# Substitutions in a minibinder against a protein-tyrosine-phosphatase

The target is a low molecular weight protein-tyrosine-phosphatase from Paraburkholderia.

Target sequence: MSTSVLVLCDGNLCRSPMAAGILAHRLPELSVASAGIGAVVGHRADPLARELLIERGIDIDGHIARQVTLSMVTDATVIFVMTDVQKRFFESRYPFSTGRVFRLGHHRGIDVIDPYRKDRSVFEHVLSTIDTALDDWYVALREMNATVM

Starting binder sequence: MSSREVAEYLEAIVREARKRLPPDMGISLNIQPVELFSGEPRIIYNHKLVGRRGRIWIWFLDEEEVLRDPEEARRAIEKFVDDFLAAEEAEARR

The two are predicted to dock like this:
């Protein structure tokens, strides 16, 4: 069984589908899923998110927004959120998740802002922030399986 | 505390936590010297818990967090283990 990563944002339309797509592409050995804290359930990822990722060869067209559930939280190895506010909210709602929930920009002390209903340049900025944040996690995430032995 | 002393402190916590786990569960500490993308060196400690049915939880802890408040780090790791055991017990009842 591979280790699992759960990536959360609010609506599960923009930030978490992009971050999950990039992470799964870079580290295909991980099981990566995304969900929303207040998801717009049933909707596809934002068109700009899909466009920007396909330009990198990453296809998230099959993504359907879904609400985070207790079982997702309990089963995830590690959980990423986009903002410090989301982290505090999540830890308050699911106290047993403390220690497994990290702001994606944790190492730089930054939030990933919500690009919803903004233009392409804002999505490109958000995507760049996601790239920077994930770059700081790849070594640690790759090493998660190294301790199986 | 030096980095060696932090590692020893955390290893002692893991040793005590191991005594609280059933034999078919595990806890391990991996010490990862890393370089952030900025070039800044860091030491990352990850605590991995493995359950009876393959559940895995991982907690990443920066050395600076331990240095800031070692006793809070101890309590946090103990809570992490407590929460894991509770999750495993709840799953077993289903």
């Amino acid at each position: 069984m591979s280790t699992s990563v759960l990536v959360l944002c609010d609506g599960n339309l923009c930030r978490s589908p992009m971050a999950a797509g990039i992470l799964a592409h870079r580290l295909p050995e991980l099981s990566v899923a995304s969900a929303g804290i207040g998801a717009v359930v049933g909707h596809r990822a934002d068109p700009l998110a899909r466009e920007l990722l396909i330009e990198r060869g990453i296809d998230i067209d099959g993504h359907i927004a879904r609400q985070v559930t207790l079982s997702m939280v309990t089963d995830a190895t590690v959980i990423f959120v986009m903002t410090d506010v989301q982290k505090r909210f999540f830890e308050s709602r699911y106290p047993f998740s403390t220690g497994r929930v990290f702001r994606l920009g944790h190492h730089r002390g930054i939030d990933v802002i919500d690009p919803y209903r903004k233009d392409r340049s804002v999505f490109e900025h958000v995507l760049s922030t996601i790239d920077t944040a994930l770059d700081d996690w790849y070594v640690a995430l790759r090493e998660m399986n190294a301790t199986v032995m | 505390m030096s980095s060696r002393e932090v590692a020893e402190y955390l290893e002692a916590i893991v040793r005590e936590a191991r005594k609280r786990l059933p034999p078919d569960m595990g806890i391990s500490l991996n010490i990862q010297p890393v370089e952030l993308f900025s070039g800044e060196p860091r030491i990352i400690y990850n605590h991995k818990l493995v359950g009876r049915r393959g559940r895995i939880w991982i907690w990443f802890l920066d050395e600076e967090e331990v240095l800031r408040d070692p006793e809070e780090a101890r309590r946090a790791i103990e809570k992490f283990v407590d929460d894991f055991l509770a999750a495993e017990e709840a799953e077993a009842r289903r």

All structures and outcomes here are computed predictions, with no laboratory measurement behind them.

## 1. Positions 48 and 83

The first round changes the starting binder from K to V at position 48 and D to F at position 83. K48 hydrogen-bonds to the backbone of target M144, and D83 rests against target F96. The predicted call: worse. No reliable complex emerges, and neither substitution can be blamed alone. The starting design remains the parent sequence, which is replaced only if a variant outranks it.

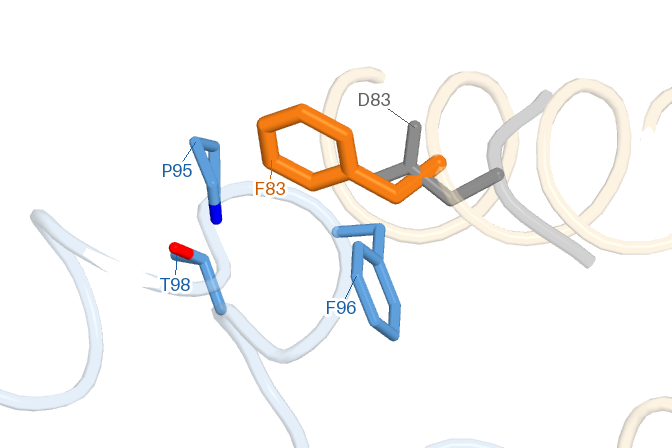
D to F at position 83, with the old side chain gray, the new one orange, and target P95, F96 and T98 blue. Each close-up shows one of several predicted models, with close polar atoms joined by dashes; some don't hold up in repeat predictions, and the text doesn't count them.

## 2. Position 83

The substitution D to K at position 83 alters only the aspartate beside target F96. Here it sharply lowers predicted binding. The binder's placement is uncertain, but the site may tolerate a longer, positively charged side chain poorly.

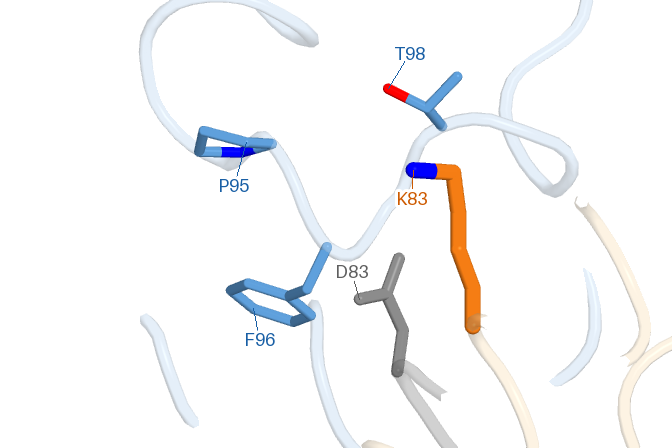
D to K at position 83, with target P95, F96 and T98.

## 3. Positions 34 and 87

This round pairs V to T at position 34 with A to Y at position 87. The original residues graze target V139 and T74, respectively. Modelled binding under the pair is impaired. Without a dependable structure, the effects of added polarity and added bulk remain unresolved.

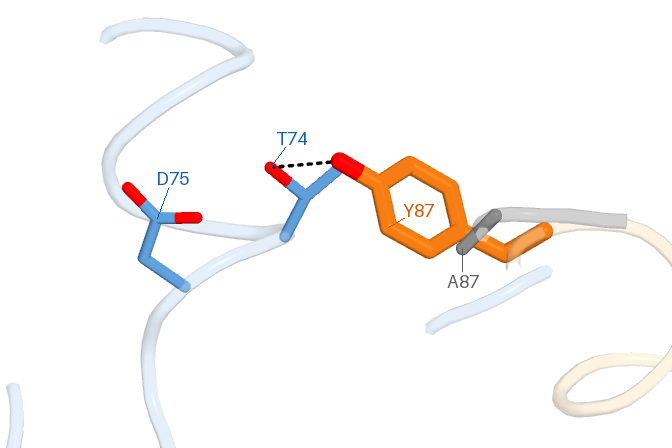
A to Y at position 87, with target T74 and D75.

## 4. Position 46

The substitution N to G at position 46 removes a second-strand side chain with no consistent target contact. The glycine form is predicted to grip the target far more tightly and becomes the parent sequence. G46 only brushes target M144, but binder N30 and K48 now lie against that methionine, and N30 gains a hydrogen bond to target T147. Removing the side chain may let its neighbours settle closer.

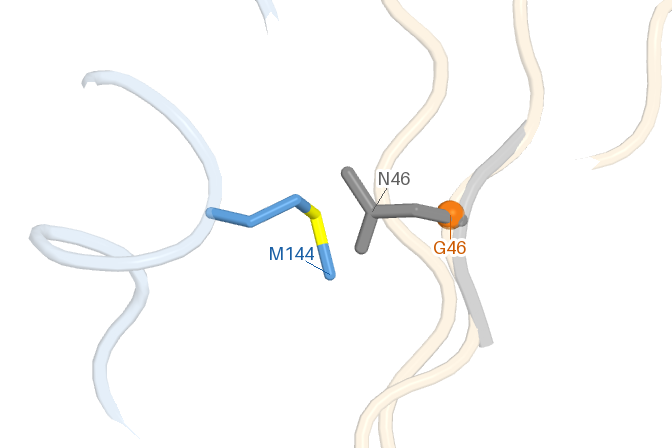
N to G at position 46, with target M144.

## 5. Positions 30 and 38

This round combines N to T at position 30 with S to E at position 38. N30 touches target M144 and hydrogen-bonds to T147, while S38 skims target R108 and D136. Following these substitutions, the complex shows impaired predicted binding. T30 keeps the asparagine's contacts, but E38 finds no stable partner, and binder F37 loses hold of target D135 and D136. These acidic residues may repel the glutamate, although its effect is not isolated.

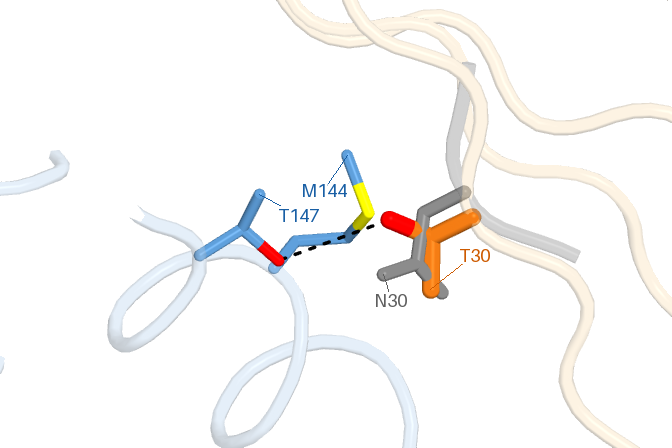
N to T at position 30, with target M144 and T147.

## 6. Position 30

The substitution N to Y at position 30 replaces the amide that meets target M144 and T147. The predicted call: much worse. Tyrosine still touches M144 but loses the hydrogen bond to T147, and binder D62 loses its bond to target H106. The bulky ring may shift the binder.

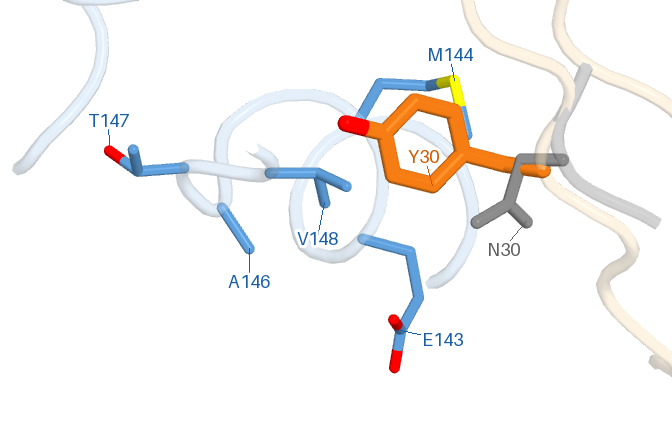
N to Y at position 30, with target E143, M144 and T147.

## 7. Positions 48 and 60

This round makes K to T at position 48 and F to A at position 60. K48 bonds to the backbone of target M144 and T147 and reaches M149, while F60 sits among target F102, W137, A140, L141 and M144. Here the pair greatly lowers expected binding. No trustworthy arrangement results. Shortening both side chains plausibly sacrifices hydrogen bonds and nonpolar burial together.

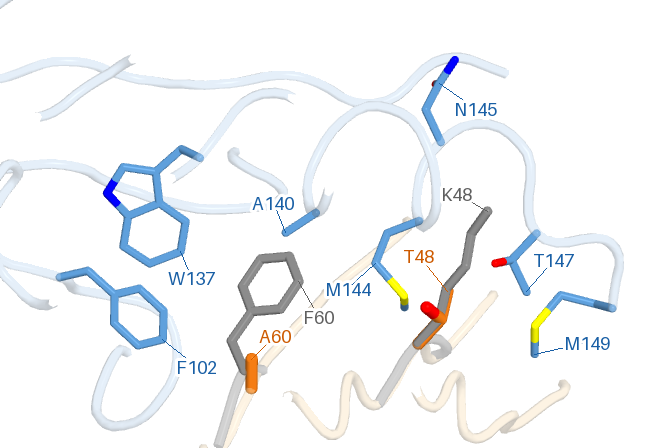
K to T at position 48 and F to A at position 60, overlaid on the parent's pose, with target F102, W137, M144 and T147.

## 8. Positions 57 and 58

The third strand receives W to F at position 57 and I to N at position 58. W57 bonds to the backbone of target T74 and touches F96 and R100. I58 pairs backbone to backbone with target T77 and touches M144. Computed binding under these substitutions is severely impaired. The complex cannot be placed reliably, but a polar amide at a nonpolar contact is one possible cause.

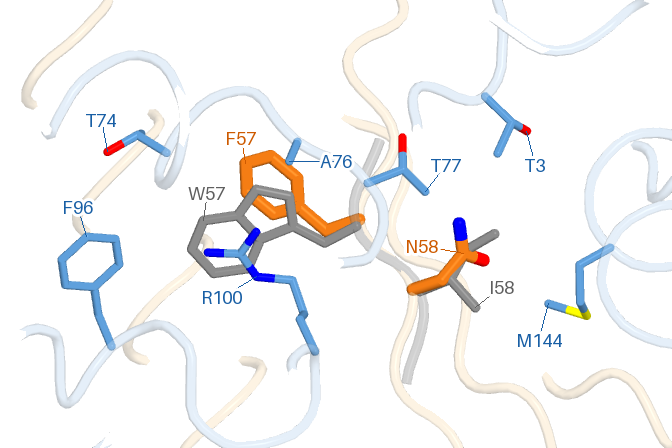
W to F at position 57 and I to N at position 58, overlaid on the parent's pose, with target T74, T77, F96, R100 and M144.

## 9. Positions 47 and 55

This round joins H to F at position 47 with R to H at position 55. H47 grazes target M144, whereas R55 bonds to the backbone of target T74 and forms a salt bridge with D75. This form is predicted to grip far less tightly. F47 remains peripheral, and H55 keeps the hydrogen bond but not the salt bridge. The shorter, mostly neutral histidine is the likelier cause, though it is not tested alone.

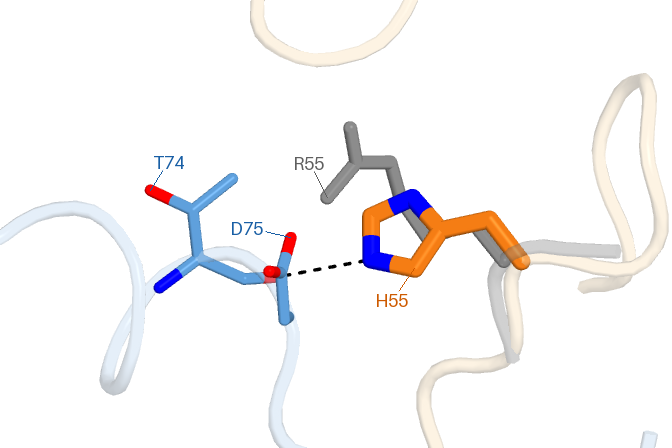
R to H at position 55, with target T74 and D75.

## 10. Position 30

The substitution N to S at position 30 shortens the residue facing target M144 and T147. Following it, the modelled complex shows impaired binding. Serine touches M144 without bonding to T147, and the bond from binder D62 to target H106 disappears. Asparagine's reach seems to suit this site better.

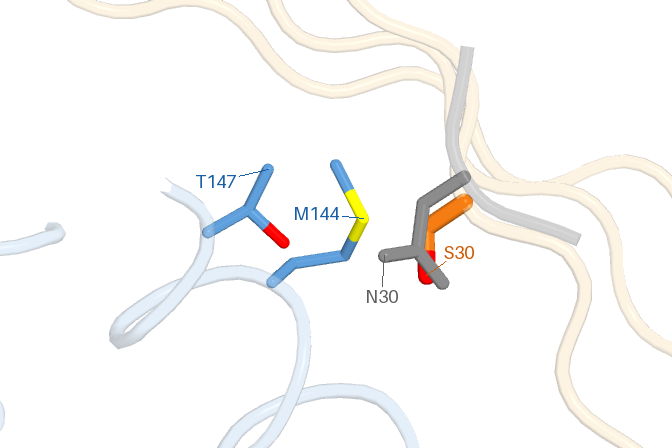
N to S at position 30, with target M144 and T147.

## 11. Position 60

The substitution F to L at position 60 replaces the ring lodged in the target's nonpolar pocket around F102 and W137. The predicted call: much worse. Leucine retains target F102, W137 and M144 but loses A140 and L141, and binder K48 and D62 also shed contacts. Hydrophobicity without the ring's size and shape appears insufficient.

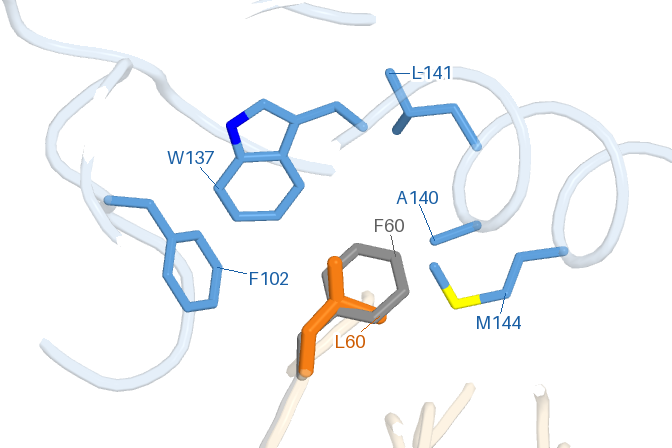
F to L at position 60, with target F102, W137, A140, L141 and M144.

## 12. Position 32

The substitution Q to I at position 32 alters a first-strand residue lying against target E143. Here it strongly raises predicted binding, giving a new parent sequence. Isoleucine contacts target A140 and M144 as well as E143, and binder I58 gains target V78. A branched nonpolar side chain favors strand geometry and probably covers this face of the target helix better.

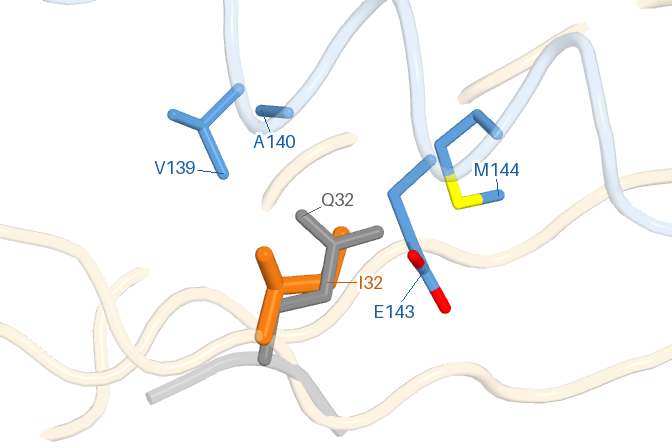
Q to I at position 32, with target V139, A140, E143 and M144.

## 13. Positions 47 and 59

This round couples H to I at position 47 with W to M at position 59. H47 brushes target M144, and W59 rests on target G99. Computed binding under the pair is improved, and both substitutions enter the parent sequence. The contacts are unchanged, so they neither explain the gain nor assign it to either position.

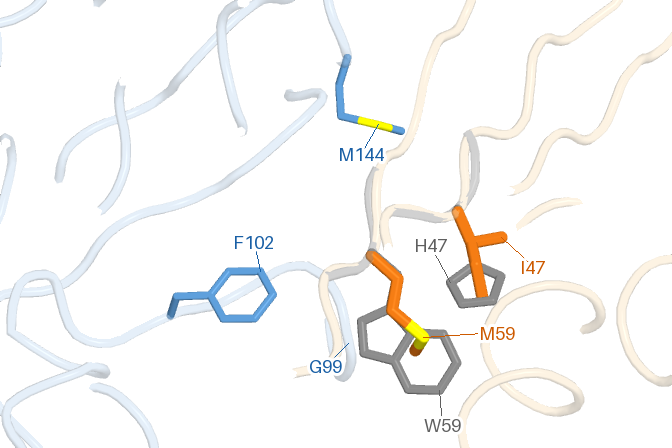
H to I at position 47 and W to M at position 59, with target G99, F102 and M144.

## 14. Position 57

The substitution W to N at position 57 replaces the residue contacting target T74, F96 and R100. The asparagine form is expected to grip about as tightly and is not carried forward. Only the R100 contact survives, suggesting that tryptophan contributes less than its contacts imply.

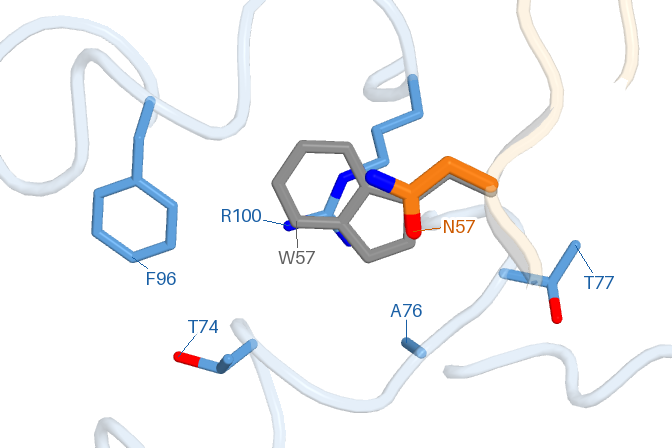
W to N at position 57, with target T74, F96 and R100.

## 15. Position 58

The substitution I to Q at position 58 affects a residue nestled against target T77, V78 and M144. Following it, the complex shows impaired predicted binding. The backbone bond to T77 and the M144 contact persist, but packing against T77 and V78 is lost, and binder N30 and I32 part from target M144. This patch probably prefers a nonpolar partner.

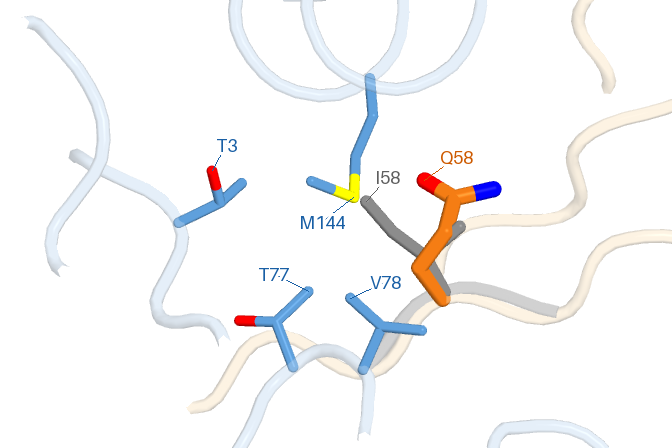
I to Q at position 58, with target T77, V78 and M144.

## 16. Positions 57 and 60

This round makes W to F at position 57 and F to Y at position 60. W57 meets target T74, F96 and R100, and F60 fills the nonpolar pocket. The predicted call: much worse. F57 touches only target T74 and R100, while Y60 bonds to the backbone of target A140 but loses L141. Contacts with target T147 and M149 also thin out. Since position 57 tolerates asparagine, the added hydroxyl is the likelier, though unproven, cause.

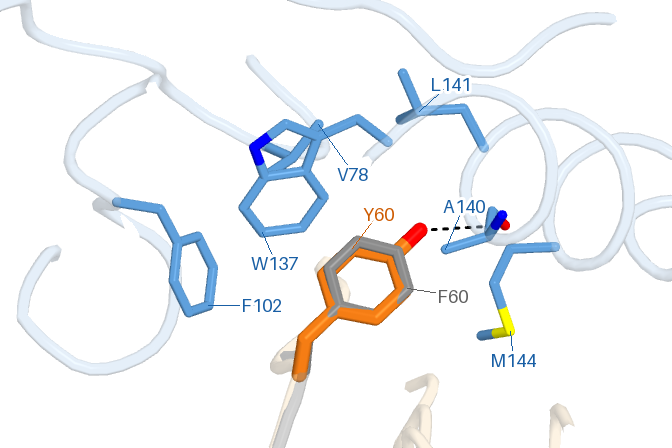
F to Y at position 60, with target F102, W137, A140, L141 and M144.

## 17. Position 60

The substitution F to P at position 60 removes the aromatic ring from the same pocket. Here it greatly lowers modelled binding. Like leucine, proline keeps target F102, W137 and M144 but misses A140 and L141. It probably underfills the pocket and may also distort the strand.

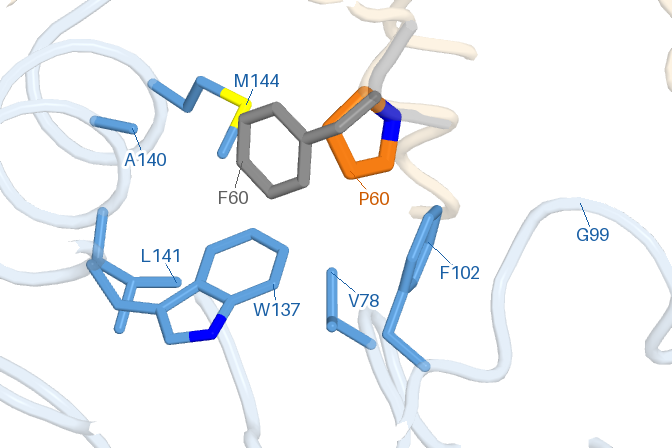
F to P at position 60, with target F102, W137, A140, L141 and M144.

## 18. Position 50

The substitution V to I at position 50 enlarges a second-strand residue touching target M149. Predicted binding is essentially preserved, and the parent sequence stands. Isoleucine keeps that contact, while binder W57 loses target F96. The extra carbon appears to offer little.

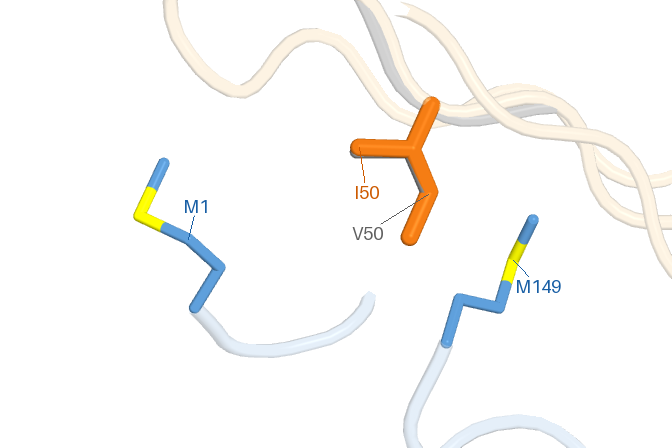
V to I at position 50, with target M1 and M149.

## The final design and what the predictions favor

The best design comes from round 13 and is predicted to bind far better than the start. It carries N to G at position 46, Q to I at position 32, H to I at position 47 and W to M at position 59.

Final binder sequence: MSSREVAEYLEAIVREARKRLPPDMGISLNIIPVELFSGEPRIIYGIKLVGRRGRIWIMFLDEEEVLRDPEEARRAIEKFVDDFLAAEEAEARR

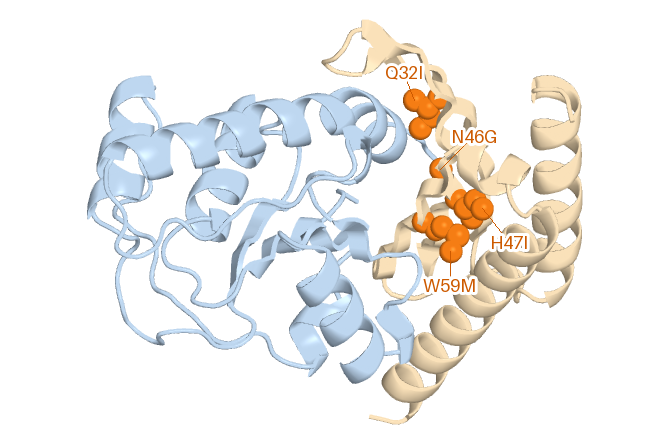
The final complex, with the target pale blue, the binder pale orange and the side chains that differ from the start as orange spheres.

The predictions favor close nonpolar packing around target A140 and M144, supplied by phenylalanine at binder position 60 and isoleucine at 32 and 58, with glycine at 46 apparently making room. Around this core they favor keeping binder N30 for its hydrogen bond to target T147, binder D83 beside target F96, and probably binder R55 for its salt bridge to target D75. Support for binder K48, I47 and M59 likewise comes only from paired substitutions, while positions 50 and 57 allow some variation.

The predictions disfavor smaller side chains at binder position 60, and probably tyrosine there too. They also count against polar amides at 58, serine or tyrosine at 30, lysine at 83 and, more tentatively, an acidic residue at 38.